The target is a CHC2 zinc finger protein from Desulfuromonadales.

Target sequence: MTGERQEWDQEVSARHAVEKVATDLGLQKEGEHYFCPGCQPLGKGNPELAIKQGRFRCFACGAEGDVVGLVKLARHSDLQGAIAWLEKETGEKS

Starting binder sequence: QNYRATVSVERLSETRLRASARVVDEDGRVAEFDFVLPLRPGQRPGEVSRSRNMLYLWSSGAEEEQEGKAEAAADALAEYLRRNQ

Predicted structure:
Amino acid sequence: MTGERQEWDQEVSARHAVEKVATDLGLQKEGEHYFCPGCQPLGKGNPELAIKQGRFRCFACGAEGDVVGLVKLARHSDLQGAIAWLEKETGEKS
Amino acid sequence: QNYRATVSVERLSETRLRASARVVDEDGRVAEFDFVLPLRPGQRPGEVSRSRNMLYLWSSGAEEEQEGKAEAAADALAEYLRRNQ
């Protein structure tokens, strides 16, 4: 009952999707990393949030998760709000 | 798990260090990490935190099963930088 995703293409697609969402959310990037929308909203200092293999981690505040978690953090929404935002952004653009 | 970590650092410029770490577990399995660690102008290498090391170790491609080794590398690198800054 695990692994409902398409595993053969998962690693490449997961990284791409989270970075695209980070861009759509307007997260500021410096070099290979992003300013954390939770603990670095002003984009000052060193960016402490990294994205890898469909996940994000902020090494300053400890926030981590998948693309839904990133939307929750950046938009200060609950789970349902983050999912709704993602569905509108990805579905309405096509 | 007991890890043995060997680290080395090469200064590339005032604001860039090349850090390498080789971590061996009790079974002899090895993970190797190699990345550039940026510094702000005037920042001493010993001022780089463990969490900053983890940021770059995780970003450089540490796999989930290598996270324990990455943490050992971050600890060893932080200690090395404090002693040899």

All structures and binding outcomes here are computed predictions, and none has been measured in an experiment.

## Step 1: Position 52

The substitution p.Arg52Ser falls in the binder's first helix, where the arginine rests against target Asn46, hydrogen-bonds to the Pro47 backbone and forms a salt bridge with Glu48. Computationally, the variant binds less well than the starting design, which remains the reference. Serine only grazes Glu48 and is probably too short to engage this target loop, although binder Ser51 gains contact with target Phe59.

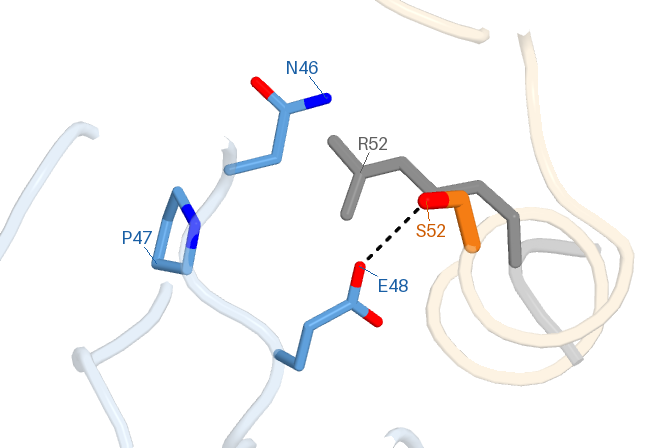
The p.Arg52Ser site beside target Asn46, Pro47 and Glu48, with the old side chain gray, the new one orange and target residues blue. Only one of the repeated predictions is pictured each time, with dashes for its possible hydrogen bonds; only those that persist from model to model count as bonds in the text.

## Step 2: Positions 55, 59, 62 and 67

This step combines p.Leu55Tyr, p.Ser59Asn, p.Ala62Ile and p.Glu67Thr. In the first helix, Leu55 lies against target His33, Glu48, Ala50 and Phe59, and Ser59 hydrogen-bonds to His33. Loop residue Ala62 has no stable contact, while Glu67, in the second helix, pairs with target Arg57. When all four are introduced, predicted binding declines sharply, and they are discarded. The model finds no reliable bound arrangement, and no single substitution can be blamed.

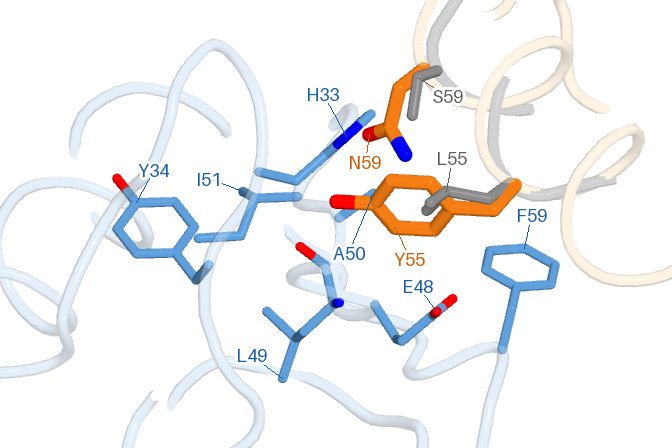
The p.Leu55Tyr and p.Ser59Asn sites, overlaid on the reference pose, near target His33, Glu48, Ala50 and Phe59.

## Step 3: Position 62

Here p.Ala62Pro alters only the loop alanine, which has no lasting partner on the target. The variant is predicted to bind far worse and is dropped. It cannot be placed on the target with confidence. Proline restricts the backbone and lacks an amide hydrogen, so it may distort the loop that follows the binding helix.

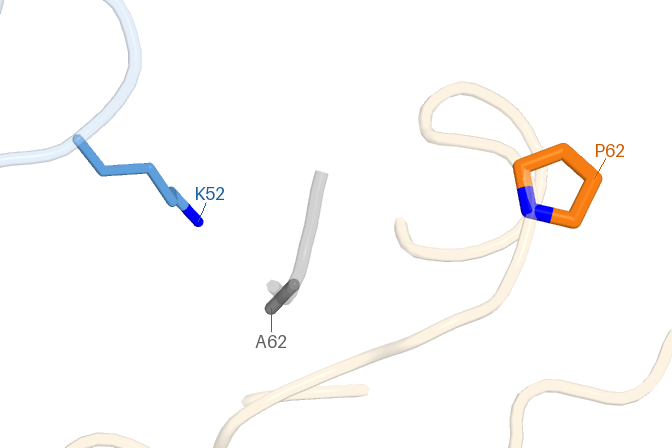
The p.Ala62Pro site, overlaid on the reference pose, near target Lys52.

## Step 4: Position 56

The substitution p.Tyr56Phe removes the hydroxyl from a first-helix ring that leans on target His33. It shifts predicted binding favorably, and the variant becomes the reference. Phenylalanine meets the same histidine, which suggests that the ring is sufficient, but this unchanged contact does not explain the gain.

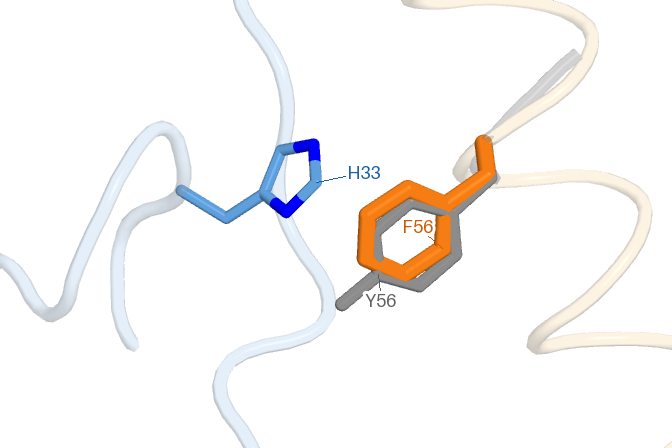
The p.Tyr56Phe site beside target His33.

## Step 5: Position 52

With p.Arg52Lys, the positive charge is retained at the position that engages target Asn46, Pro47 and Glu48. The variant is predicted to lower affinity greatly, so arginine stays. No dependable complex emerges. In this setting, charge alone seems unable to replace arginine's reach and multiple hydrogen-bond donors.

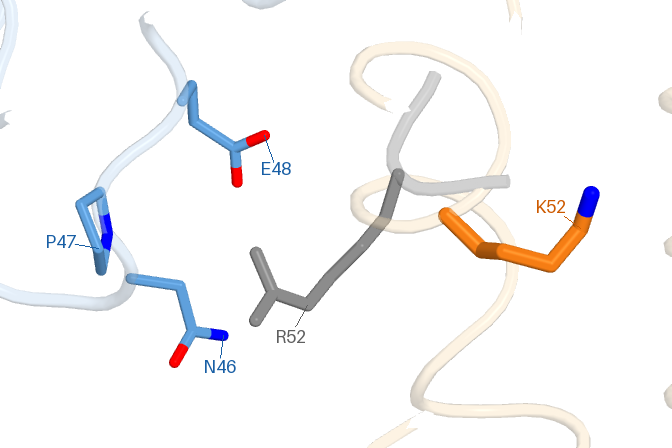
The p.Arg52Lys site, overlaid on the reference pose, with target Asn46, Pro47 and Glu48.

## Step 6: Positions 56, 62, 63 and 67

This variant carries p.Phe56Ile, p.Ala62Leu, p.Glu63Pro and p.Glu67Trp. In the current reference, Phe56 contacts target His33, Ala62 makes a backbone hydrogen bond to target Lys52, neighboring Glu63 brushes target Lys52 and Gln53, and Glu67 pairs with target Arg57. Computationally, the variant binds far less well and is set aside. Its placement is uncertain. Losing the ring, losing the salt bridge or stiffening the loop could each contribute.

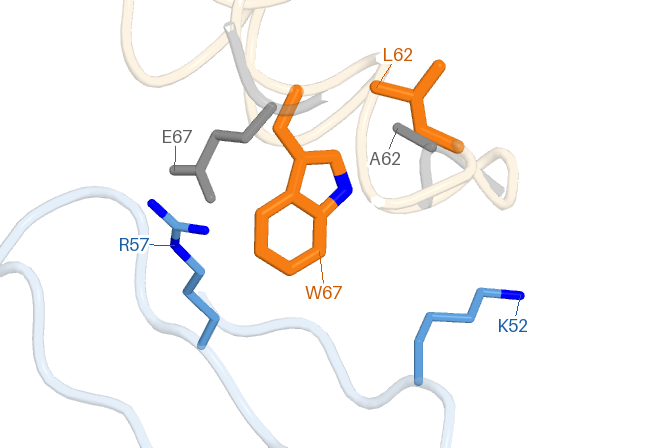
The p.Glu67Trp and p.Ala62Leu sites with target Lys52 and Arg57.

## Step 7: Positions 51, 52, 62 and 63

Next come p.Ser51Glu, p.Arg52Leu, p.Ala62Pro and p.Glu63Arg together. Ser51, in the first helix, skims target Phe59, and Arg52 holds the target loop from Asn46 to Glu48. Ala62 bonds through its backbone to target Lys52, which Glu63 lightly touches. When these enter the reference, predicted binding falls steeply, and none is kept. There is no trustworthy pose to inspect. Pro62 was damaging alone in step 3 and may be enough to account for this.

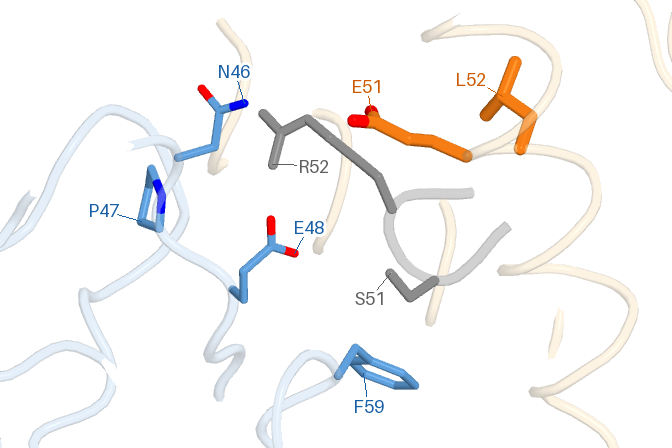
The p.Arg52Leu and p.Ser51Glu sites, overlaid on the reference pose, with target Asn46, Pro47, Glu48 and Phe59.

## Step 8: Positions 15, 52, 55 and 62

This step joins p.Thr15Ser, p.Arg52Lys, p.Leu55Ala and p.Ala62Tyr. Loop residue Thr15 has no regular target contact. Arg52 engages target Asn46 through Glu48, Leu55 lies against target His33, Glu48, Ala50 and Phe59, and Ala62 makes its backbone bond to target Lys52. The variant is predicted to bind better, and all four pass into the reference.

Binder Lys52 hydrogen-bonds to target His33, Asn46 and the Pro47 backbone, and touches Glu48. Ala55 contacts target His33 and Phe59 and adds a backbone hydrogen bond to His33. Tyr62 preserves the backbone bond, and Ser15 still has no steady partner. Binder Ser51 now hydrogen-bonds to target Glu48, while binder Arg40 and Phe56 settle against target Asn46 and Glu32, respectively. The smaller residue at 55 may let the helix sit closer and accommodate the lysine that fared poorly in step 5, but this step cannot apportion credit.

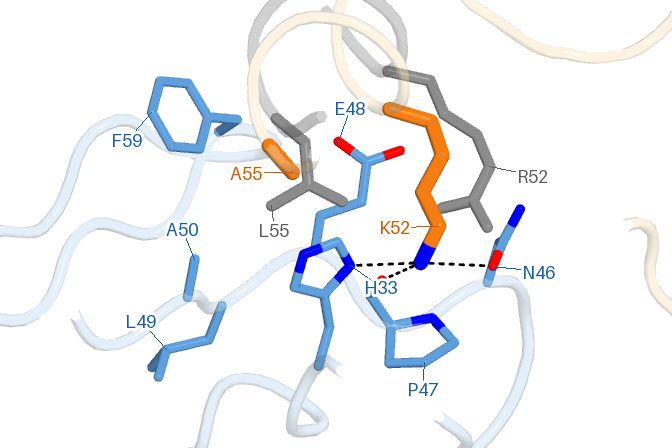
The p.Leu55Ala and p.Arg52Lys sites among target His33, Asn46, Pro47, Glu48 and Phe59.

## Step 9: Position 57

The substitution p.Leu57Ile changes a first-helix residue with no persistent target contact. It shifts predicted binding unfavorably, so leucine remains. Isoleucine has no steady contact either, yet Ala55 loses its packing against target His33 and Tyr62 its bond to target Lys52. A beta-branched side chain suits helices less well and may disturb these contacts indirectly.

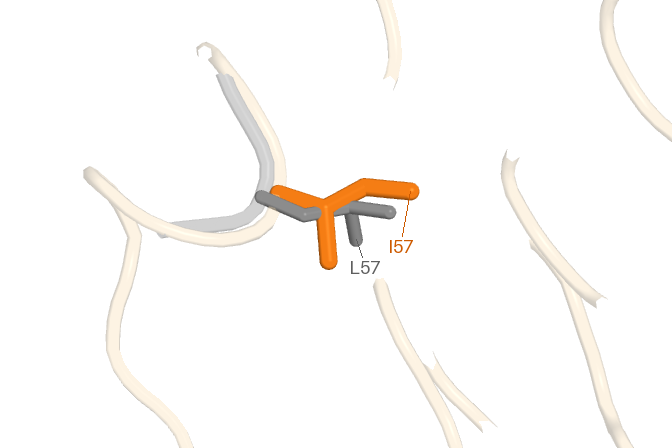
The p.Leu57Ile site, with no target residue near enough to be drawn.

## Step 10: Position 40

The binder loop arginine replaced in p.Arg40Gln forms a salt bridge with target Glu30, hydrogen-bonds to the Gly45 backbone and rests on Asn46. The variant is predicted to be affinity-lowering and is not retained. Glutamine makes only glancing contact with target Glu30 and Gly31, probably lacking the length and charge to tie the two target loops together.

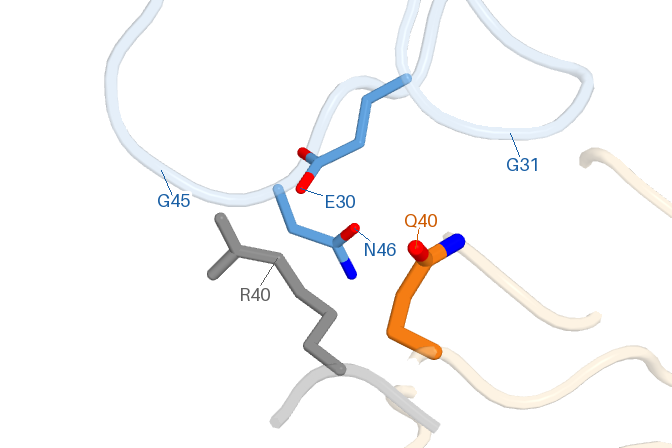
The p.Arg40Gln site with target Glu30, Gly31, Gly45 and Asn46.

## Step 11: Position 55

In p.Ala55Asp, a carboxylate replaces the methyl group that sits against target His33 and Phe59. Computationally, this binder fares far worse than the reference, and alanine stays. No convincing bound structure is found. Aspartate would probably be partly buried beside an aromatic ring and close to the like charge of target Glu48.

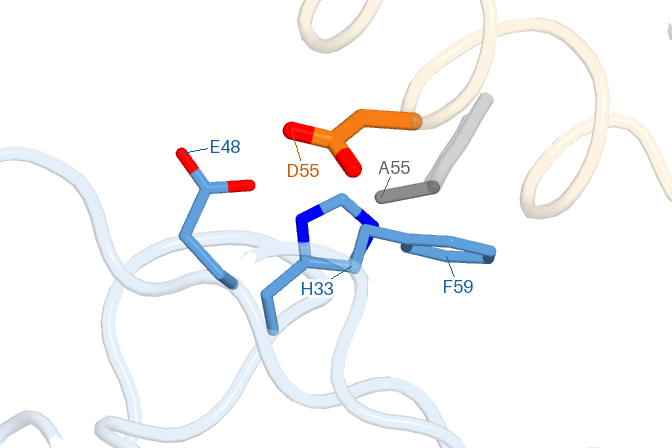
The p.Ala55Asp site with target His33, Glu48 and Phe59.

## Step 12: Position 67

The substitution p.Glu67Gln neutralizes the second-helix partner of target Arg57 while preserving its size. When it is introduced, predicted binding declines sharply, so glutamate is retained. Glutamine scarcely reaches Arg57, which pairs with binder Glu64 instead. That replacement bridge apparently does not compensate, suggesting that the location of the charge matters.

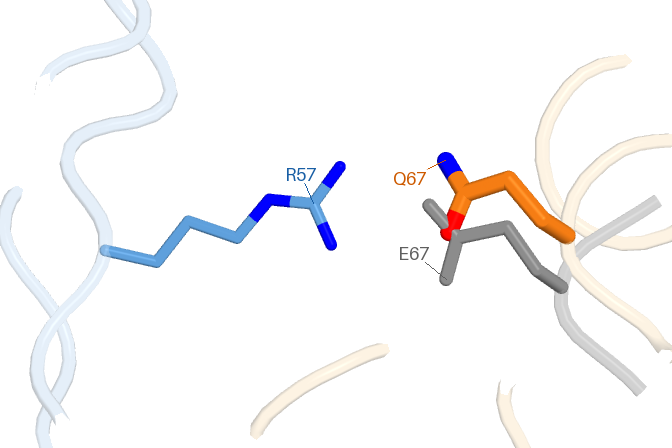
The p.Glu67Gln site beside target Arg57.

## Step 13: Position 52

With p.Lys52Leu, a hydrocarbon side chain replaces the binder lysine that hydrogen-bonds to target His33, Asn46 and Pro47 and touches Glu48. The variant is predicted to bind about as well as the reference, which is left unchanged. Leucine contacts only Asn46, and binder Arg40, Ala55 and Phe56 each lose some packing, but binder Gln43 gains a hydrogen bond to target Asn46. In this background, covering Asn46 may matter more than carrying a charge.

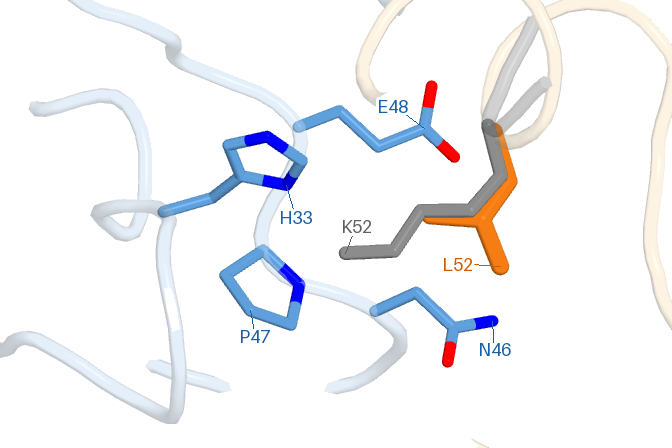
The p.Lys52Leu site with target His33, Asn46, Pro47 and Glu48.

## Step 14: Position 43

The substitution p.Gln43Glu adds a negative charge to a binder loop residue that just grazes target Asn46. It shifts predicted binding favorably and is carried into the reference. Glu43 hydrogen-bonds to Asn46, and binder Arg40 now rests on target Gly45. Meanwhile, binder Lys52 gives up its bonds to target His33 and Pro47, and Ala55 its packing on His33. A carboxylate is a strong acceptor for the asparagine amide, which may outweigh those losses.

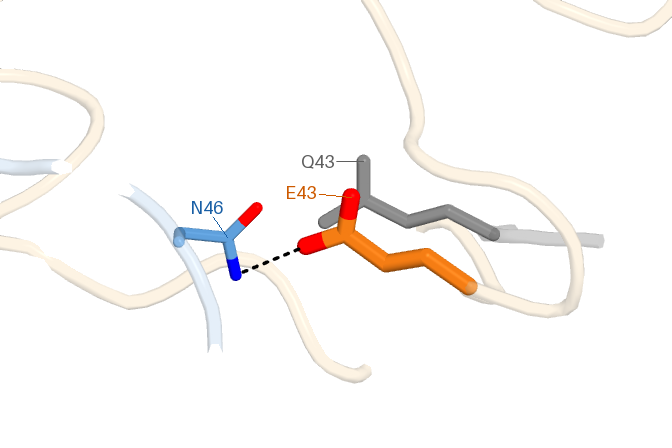
The p.Gln43Glu site beside target Asn46.

## Step 15: Position 55

Here p.Ala55Leu restores the starting residue where alanine touches target Phe59 and bonds through its backbone to His33. The variant is predicted to reduce affinity greatly and is discarded. Leucine again contacts target His33, Glu48, Ala50 and Phe59, but binder Glu43 and Lys52 lose their hydrogen bonds to target Asn46, and Arg40 its packing on Gly45. The extra bulk probably holds the binder away from that loop. This single change supports a role for Ala55 in step 8.

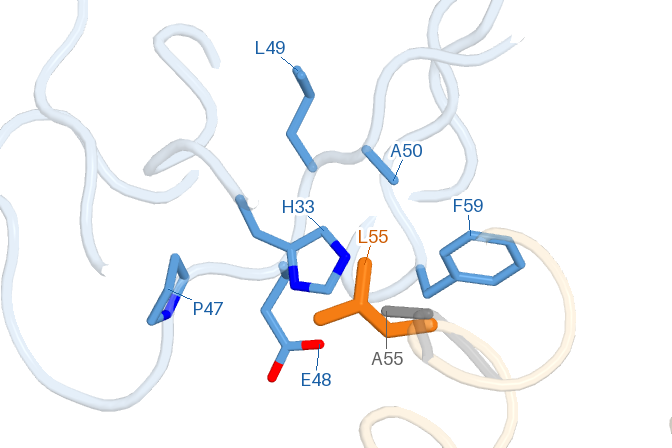
The p.Ala55Leu site among target His33, Glu48, Ala50 and Phe59.

## Step 16: Position 51

The first-helix serine replaced in p.Ser51Asp hydrogen-bonds to target Glu48 and rests against Phe59. Computationally, the variant binds far less well than the reference, so serine stays. Aspartate keeps the Phe59 contact but loses the hydrogen bond, and its charge probably repels Glu48.

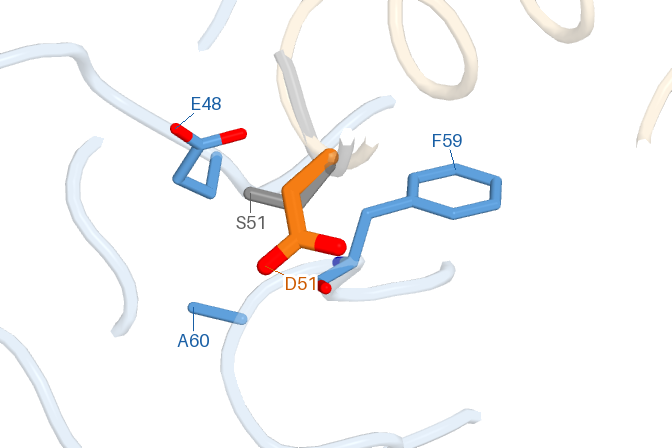
The p.Ser51Asp site with target Glu48, Phe59 and Ala60.

## What the predictions favor

The best design is the reference from step 14, carrying p.Thr15Ser, p.Gln43Glu, p.Arg52Lys, p.Leu55Ala, p.Tyr56Phe and p.Ala62Tyr. Its interface is modelled with confidence, and it is predicted to bind far better than the starting design.

Final binder sequence: QNYRATVSVERLSESRLRASARVVDEDGRVAEFDFVLPLRPGERPGEVSRSKNMAFLWSSGYEEEQEGKAEAAADALAEYLRRNQ

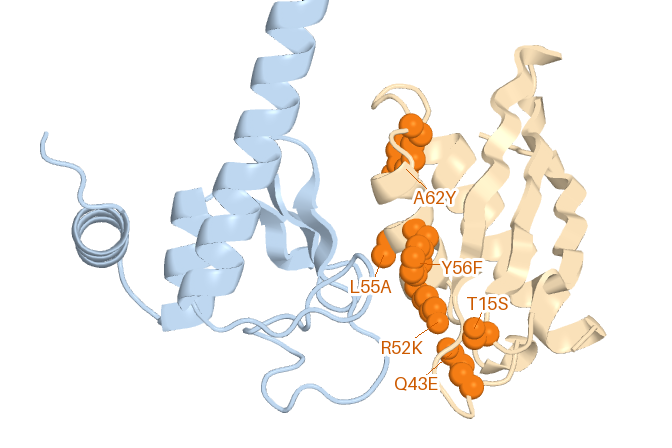
The whole final complex, with the target pale blue, the binder pale orange and side chains that differ from the start as orange spheres.

The binder's first helix carries the center of the interface. Trp58 lies across target Ala50, Ile51, Lys52, Phe56, Arg57 and Phe59, and Met54 also touches target Phe59, although neither binder residue was varied. Around them, the predictions favor a small, uncharged alanine at 55, phenylalanine at 56 against target His33, and a hydrogen-bond donor such as serine at 51 for target Glu48. Binder Ser59 also bonds to His33 but was never changed alone.

At the edges, the predictions favor binder Arg40 for target Glu30, Glu43 for target Asn46, and Glu67 for target Arg57. Binder position 52 appears to need enough length to cover Asn46, with lysine and leucine comparable in the Ala55 background. Position 62 contributes through its backbone and accepts tyrosine.

The changes to avoid in the binder are aspartate at 51 or 55, leucine at 55 alongside Lys52, isoleucine at 57, proline at 62, and loss of the charge at 40 or 67.